The target is Profilin-2 from Dictyostelium discoideum: MTWQAYVDNNLLGAGFASAALLGAADGSVWAHSAGFNVAEGKAITALFQKDGAAFATGIHVAGKKYMAIKSDTRSAYGKLGAGGVVCVKTLTCIIVAVYDDKLQPGAAANIAEKLADYLIDNNC

We start from this antibody Fv, numbered sequentially along each chain: VH: QVQLVQSGAEVKKPGASVKVSCKASGYTTFLVVEHWVRQAPGQGLEWMGRIAIELGALKYAPRLQDRVTMTRDTSTSTVYMELSSLRSEDTAVYYCARSDFFSDYYWGQGTTVTVSS VL: DVVMTQSPLSLPVTLGQPASISCKSSQSLLYSYRRTRLNWFQQRPGQSPRRLIYEGSNKDSGVPDRFSGSGSGTDFTLKISRVEAEDVGVYYCMQSKRGPYTFGQGTRLEIK

Modelled complex:
């Protein structure tokens, strides 16, 4: 299975508007949905260095700034209007998934966190 | 309605190997993990190991890791569990079970393996 | 290995009465994102097991409302509010936090 399949099936197929997987070590983009270009990989990796890091800076993804509503060493959630972003770090990668008003924030978090648990359980 | 269909009962002698198949039908889902669990006559359940089907990632119970091998054939949606160097205490019903992304959990019908001289 | 201890091991119950099964783990089963790696299975006589409860308290699809799971950390309980004849069987808890995954000894529920 390729990293792109997780983006396409488990994130976009579950209702996210845009999604990417980044390498946890360097923030490099391993896979992304069409037109979703995450240039902020390094800054995104830094969000997980300590609890609350995202509250200090906000969460910057694809040229947009999201207001942080959760920030710890595994998870950073942000809001912008009726949508938001869910960022979750695994052992090897970071899930970055943007939702709009078609997906509830709690459902977005649950989907991303379930994918992260699966990857972690399998040493990713 | 996912169905897991296992291969038929086996009678084996000590020292032989057995290979049990588990074929999934009726679903298209992702993040599938297949577990193998056995149950000796009159006893409880013992987890043997599991394979994350898409990744090929394996975990085996340490007591069995030298004798158990799990492999997959994604083209036929089939997983194989092979147990080698069989002993009489390996007599059991062997089950496959699958979990997926949607928190569904399905069991095969069981395969009886009898190890006797 | 994480040891799972069930009590009671034998549970005779009168039809229509409640039943309660305890499961205790030797280590906390709390996992990331507040998930609990505790499952409950039912095995009716002559049948394959069936999962009833995942993540400590979530009922699987098709599981009757009379079943509920509760508890956290190391202490877990499966309850049946009103036992029916079809509930006869053996009930197992299982942890899926650390390999090897381990089951409790089983609790045999019978109608007296």
């Amino acid at each position: 299975m390729t990293w792109q399949a997780y983006v396409d099936n488990n994130l976009l197929g579950a209702g996210f508007a845009s999604a990417a997987l980044l390498g946890a070590a360097d923030g490099s983009v391993w896979a992304h949905s069409a037109g979703f270009n995450v240039a902020e990989g390094k800054a995104i990796t830094a969000l997980f260095q300590k609890d609350g890091a995202a509250f200090a800076t906000g969460i910057h993804v694809a040229g947009k700034k999201y207001m942080a509503i959760k920030s710890d060493t595994r998870s950073a959630y942000g809001k912008l209007g009726a949508g938001g972003v869910v960022c979750v770090k695994t052992l090897t990668c970071i899930i970055v998934a943007v939702y709009d008003d078609k997906l509830q924030p709690g459902a977005a978090a649950n989907i991303a966190e379930k994918l992260a648990d699966y990857l972690i359980d399998n040493n990713c | 309605q996912v169905q897991l269909v296992q291969s038929g009962a086996e009678v084996k002698k000590p020292g032989a190997s057995v290979k049990v198949s588990c074929k999934a039908s009726g679903y298209t889902t992702f993040l599938v993990v297949e577990h193998w669990v056995r149950q000796a006559p009159g006893q409880g359940l013992e987890w043997m190991g599991r394979i994350a089907i898409e990744l090929g990632a394996l975990k085996y119970a340490p007591r069995l890791q030298d004798r158990v091998t799990m492999t997959r054939d994604t083209s036929t949606s089939t997983v194989y569990m092979e147990l080698s160097s069989l002993r009489s205490e390996d007599t059991a019903v062997y089950y496959c079970a699958r979990s997926d992304f949607f928190s569904d959990y399905y069991w095969g019908q069981g395969t009886t393996v009898t190890v006797s001289s | 290995d994480v040891v799972m201890t069930q009590s009671p091991l034998s549970l005779p119950v009168t039809l229509g009465q409640p039943a309660s099964i305890s499961c205790k783990s030797s280590q906390s089963l709390l996992y990331s994102y507040r998930r609990t790696r505790l499952n409950w299975f039912q095995q009716r006589p002559g049948q394959s097991p069936r999962r009833l409860i995942y993540e400590g308290s979530n009922k699987d699809s098709g599981v009757p409302d009379r079943f509920s799971g509760s508890g956290s950390g190391t202490d877990f309980t499966l309850k049946i509010s009103r036992v029916e004849a079809e509930d006869v069987g053996v009930y197992y808890c299982m942890q899926s936090k650390r390999g090897p995954y381990t089951f409790g000894q089983g609790t045999r529920l019978e109608i007296k």

All structures and outcomes here are computed, not measured in an experiment.

Our first mutant, heavy-chain F101Q + light-chain S32Y, comes out slightly behind the starting design in the prediction. The glutamine trades a backbone hydrogen bond with target K114 for a hydrogen bond to N10. The tyrosine lies against target R74 and I120, but gives up the serine's hydrogen bonds to R74 and D117. The start remains our baseline.

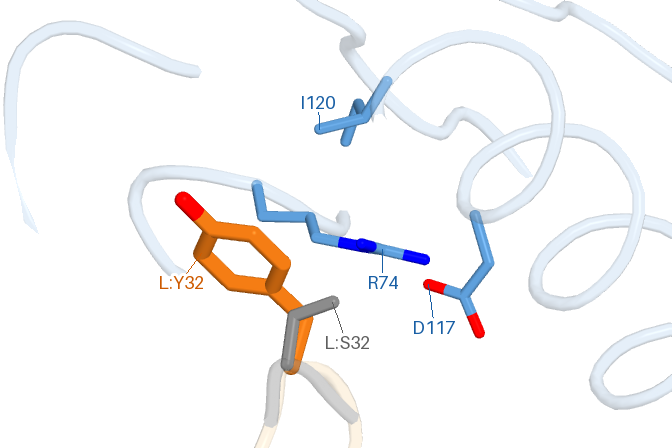
Light-chain S32Y, with the old side chain gray, the new one orange, and target R74, D117 and I120 blue. The close-ups each come from a single predicted structure, whose polar contacts are dashed; the discussion ignores those that don't recur across predictions.

Heavy-chain V32W + E54M is predicted to bind worse. The tryptophan, like the valine, only grazes target Y118, and the methionine loosens the contact with target M1. Nearby, heavy-chain L31 loses target L115, so the added bulk may disturb the loop.

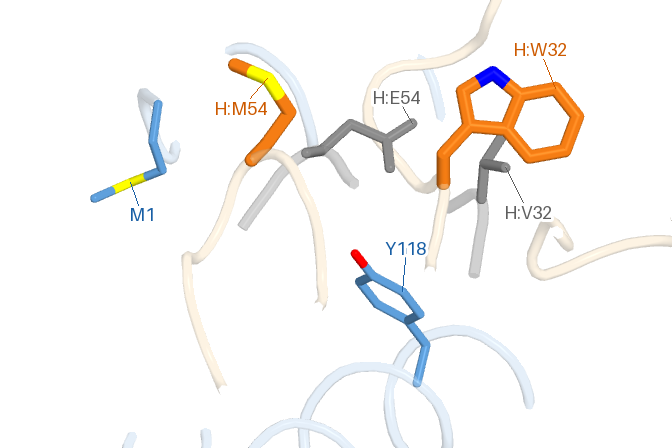
Heavy-chain V32W + E54M with target M1 and Y118.

Heavy-chain R50T + E54Y is strongly disfavored by the calculation, and no reliable complex emerges. In the baseline, the arginine hydrogen-bonds to target N122 and the backbone of D121, while the glutamate rests against target M1. Losing those bonds is a plausible cause, though we cannot separate the two changes.

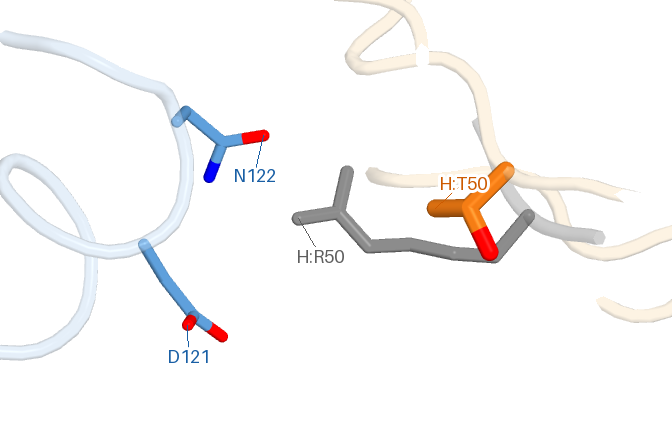
Heavy-chain R50T with target D121 and N122.

With heavy-chain K59H + light-chain Y33R, predicted binding is far worse, again without a trustworthy structure. We give up a lysine that bonds to the backbone of target D121 and a ring that leans on target E113. The arginine might also be repelled by target K70 and R74.

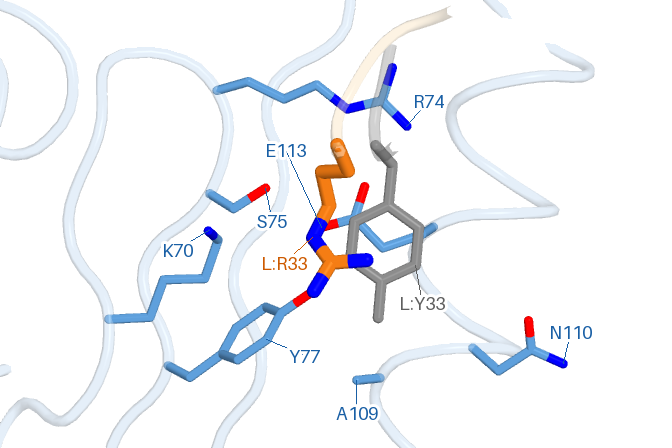
Light-chain Y33R with target K70, R74 and E113.

Heavy-chain T29S + F101Y comes out ahead in the prediction and becomes the baseline. Position 29 makes no lasting target contact either way. At 101, a backbone hydrogen bond to target K114 gives way to packing against D117, Y118 and D121, plus a hydrogen bond to D121. Heavy-chain F102 also settles against target I111 and K114. The tyrosine seems the likelier contributor, but it is not tested alone.

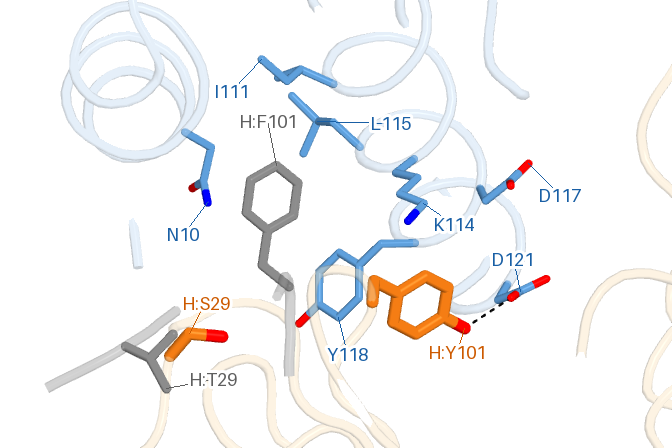
Heavy-chain T29S + F101Y with target K114, D117, Y118 and D121.

Heavy-chain Y101W + light-chain Y33H + light-chain R35H is predicted to be tolerated, with no gain, so the baseline stays. The tryptophan leaves target D121 for N10, I111, K114 and L115. Light-chain H33 reaches target E113, while light-chain H35 loses the arginine's salt bridge to target D117. New packing may offset the lost polar bonds.

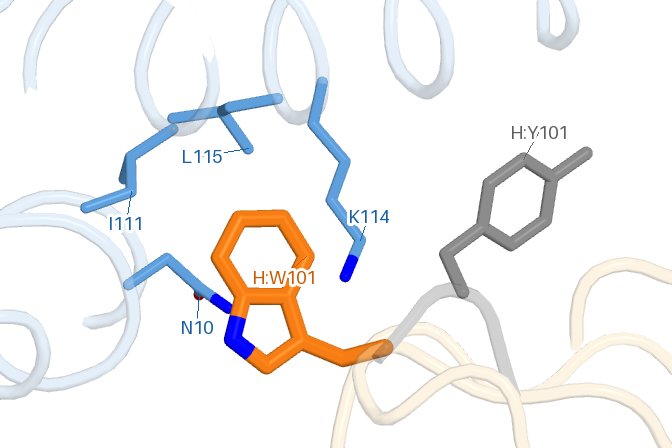
Heavy-chain Y101W, the old binder overlaid on the new pose, with target N10, I111, K114 and L115.

Next is heavy-chain F30W + light-chain R37Y, which the calculation disfavors. The larger ring at 30 touches the same target residues, M1 and N9. The tyrosine replaces a salt bridge to target D121 with a hydrogen bond, and heavy-chain K59 loses its bond to that residue's backbone. Although light-chain R35 now pairs with target D121, the rearranged network may suit it less well.

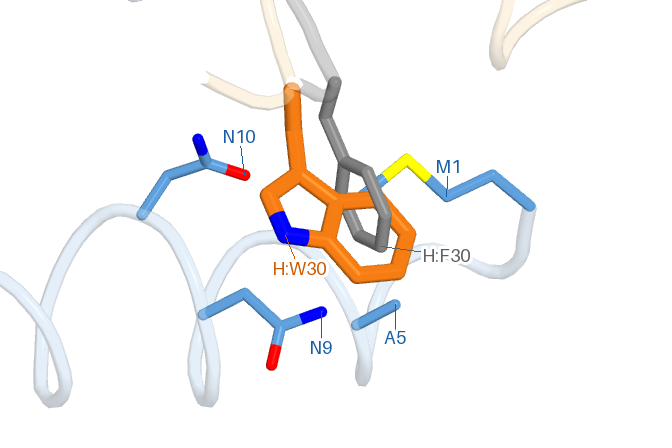
Heavy-chain F30W with target M1, A5, N9 and N10.

Heavy-chain A57V + light-chain Y31R is predicted to bind better, and we carry both changes forward. The valine keeps the alanine's contact with target N122. The arginine turns a hydrogen bond with target D121 into a salt bridge, an attraction that may outweigh sitting near the target's positive R74.

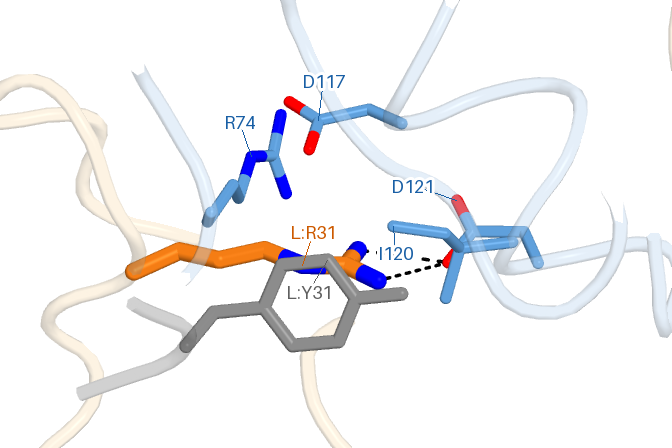
Light-chain Y31R with target R74, D117, I120 and D121.

Heavy-chain F30L + L31W + R50Y falls behind in the prediction. The leucine gains target N9 but loses A5, Y6 and N10, and the tryptophan exchanges target Y6 for K114. The tyrosine preserves the arginine's hydrogen bonds to target D121 and N122, so the lost packing around target Y6 is a reasonable suspect.

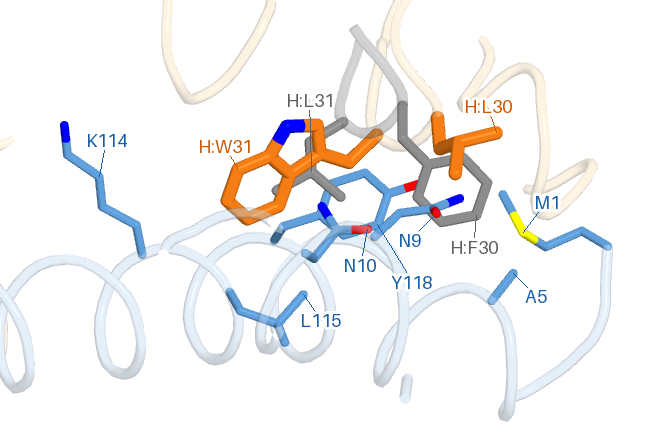
Heavy-chain F30L + L31W with target M1, N9, N10, K114 and Y118.

Heavy-chain L31A + heavy-chain F102L + light-chain T36I is predicted to be advantageous, giving a new baseline. The alanine keeps target Y118 while releasing Y6, N10 and L115. The new leucine covers target I111 and K114 as the phenylalanine did, and light-chain position 36 has no stable contact before or after. Heavy-chain Y101 shifts its hydrogen bond from target D121 to the backbone of N10. Perhaps the alanine makes room for that ring, but the contacts alone do not explain the gain.

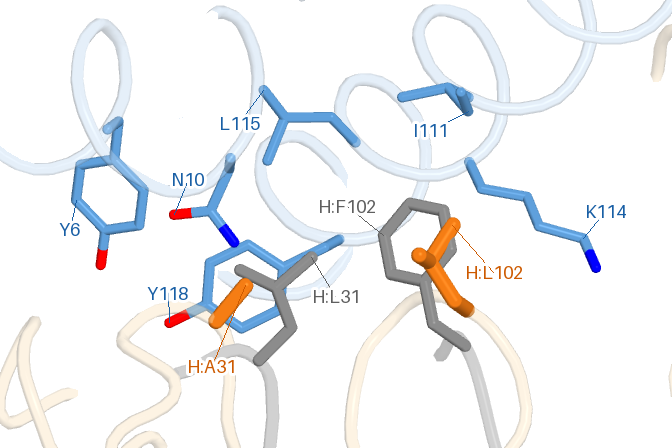
Heavy-chain L31A + F102L with target Y6, N10, I111, K114, L115 and Y118.

Heavy-chain F30L + V57Y comes out level in the prediction and is not kept. The leucine stays by target A5, Y6 and N9, adding M1 and a backbone hydrogen bond to Y118. The tyrosine extends from target N122 to N123. Meanwhile heavy-chain K59 loses its bond to target D121, so gains and losses may cancel.

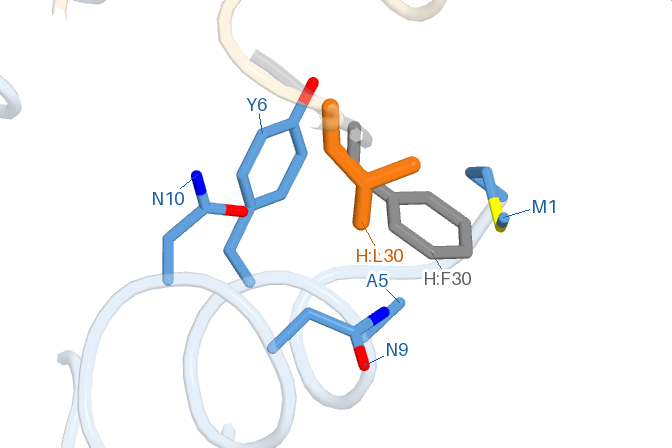
Heavy-chain F30L with target M1, A5, Y6 and N9.

Heavy-chain F30Y + Y101F is slightly favored by the calculation, and both changes join the baseline. The new tyrosine lies against target A5 and Y6. Position 101, phenylalanine once more, loses its hydrogen bond to target N10 but adds I111 to its packing against N10, K114, L115 and Y118. In this largely nonpolar spot, the hydroxyl may no longer be useful.

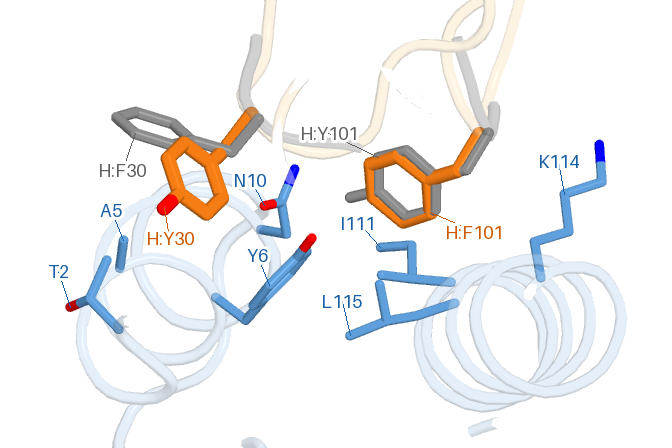
Heavy-chain F30Y + Y101F with target A5, Y6, N10, I111, K114 and L115.

Heavy-chain V32E + E54D is predicted to be damaging. Position 32 still only brushes target Y118, while the aspartate gains hydrogen bonds to target Y6 and Y118. However, heavy-chain Y30 and L55 both lose their packing against target Y6. The new bonds may not repay that loss and the cost of taking charged groups out of water.

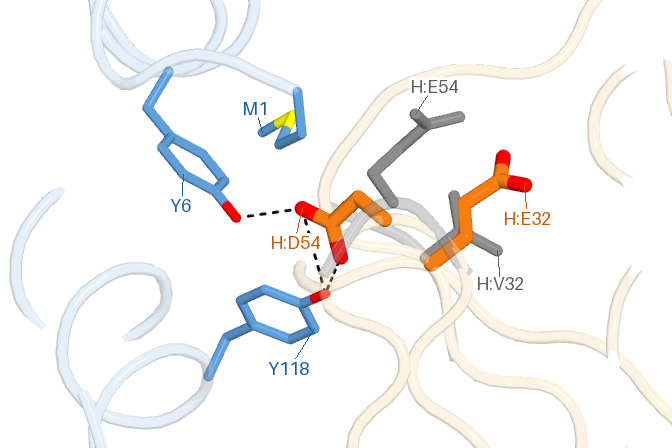
Heavy-chain V32E + E54D with target M1, Y6 and Y118.

Light-chain Y33G + R35F edges slightly ahead in the prediction and becomes the baseline. The glycine abandons the tyrosine's contacts, including hydrogen bonds to target D72 and S75. The phenylalanine gives up a salt bridge to target D117 and lies along N110, E113 and K114. Light-chain R31 now meets target D117, and light-chain R34 meets target E113, which may compensate.

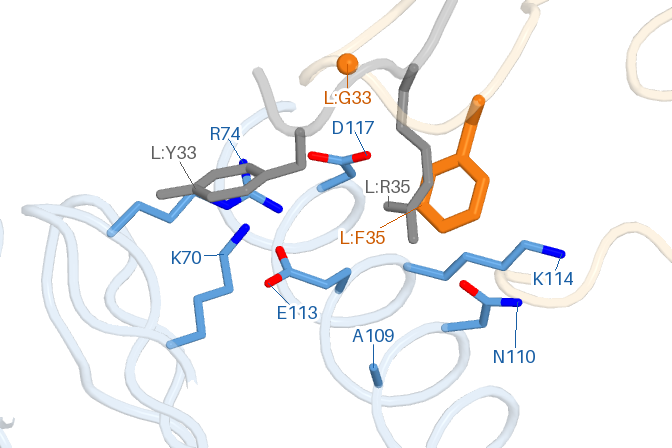
Light-chain Y33G + R35F with target K70, R74, N110, E113, K114 and D117.

Heavy-chain A31R + light-chain F35S is predicted to bind far worse. The arginine reaches beyond target Y6 and Y118 to M1 and N10, and the serine swaps the ring's packing for a hydrogen bond to target D117. Heavy-chain R50 loses its bond to target D121. A bulky charge crowded among aromatic rings and the lost packing could both contribute.

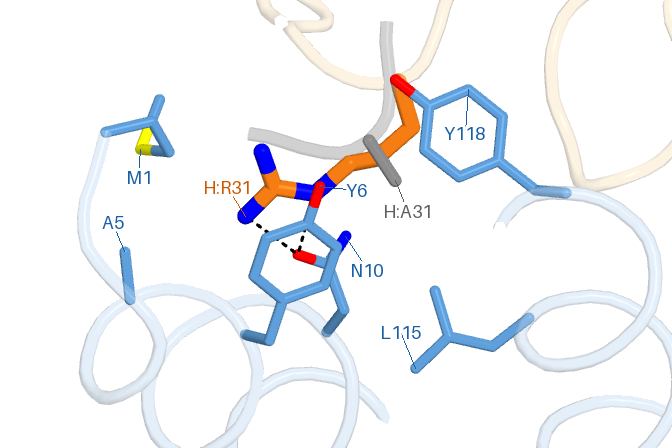
Heavy-chain A31R with target M1, Y6, N10 and Y118.

The best design is therefore the baseline reached with light-chain Y33G + R35F. It also carries heavy-chain T29S + F30Y + L31A + A57V + F102L and light-chain Y31R + T36I. It is predicted to bind far better than the start, with a confidently modelled interface.

Its sequence is: VH: QVQLVQSGAEVKKPGASVKVSCKASGYTSYAVVEHWVRQAPGQGLEWMGRIAIELGVLKYAPRLQDRVTMTRDTSTSTVYMELSSLRSEDTAVYYCARSDFLSDYYWGQGTTVTVSS VL: DVVMTQSPLSLPVTLGQPASISCKSSQSLLRSGRFIRLNWFQQRPGQSPRRLIYEGSNKDSGVPDRFSGSGSGTDFTLKISRVEAEDVGVYYCMQSKRGPYTFGQGTRLEIK

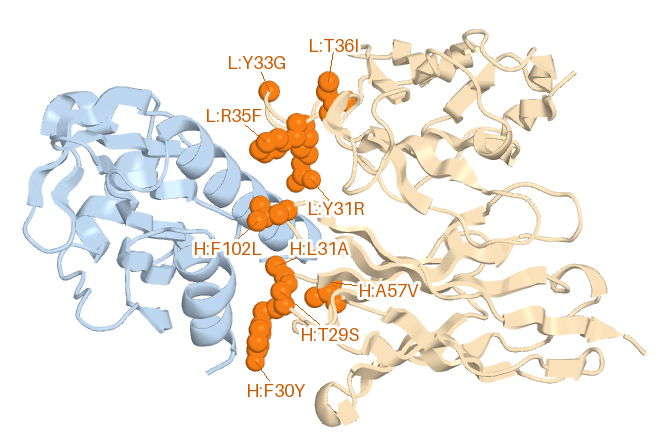
The whole final complex, target pale blue and binder pale orange, with side chains that differ from the start as orange spheres.

So what does this target want? With the caution that every change was tried alongside others, the predictions favor hydrogen-bond donors and positive charge around target D117, D121 and N122. Heavy-chain R50 and K59 supply the hydrogen bonds, and light-chain R31 bridges both aspartates. Light-chain E55 adds a salt bridge to target K114.

Along the target's helices, they favor nonpolar packing. That means a ring at heavy-chain 101 and a hydrophobic side chain at 102 over target I111, K114 and L115, and a ring at light-chain 35 beside target N110 and E113. Around target Y6 and Y118, they favor an aromatic residue at heavy-chain 30, though leucine can be tolerated, a small one at 31, and the retained leucine at 55.

They disfavor mutants that put bulk or charge at heavy-chain 31 or 32, or that shorten the donors at heavy-chain 50 or 59. Extra hydrogen bonds are no guarantee of better predicted binding when existing packing is lost.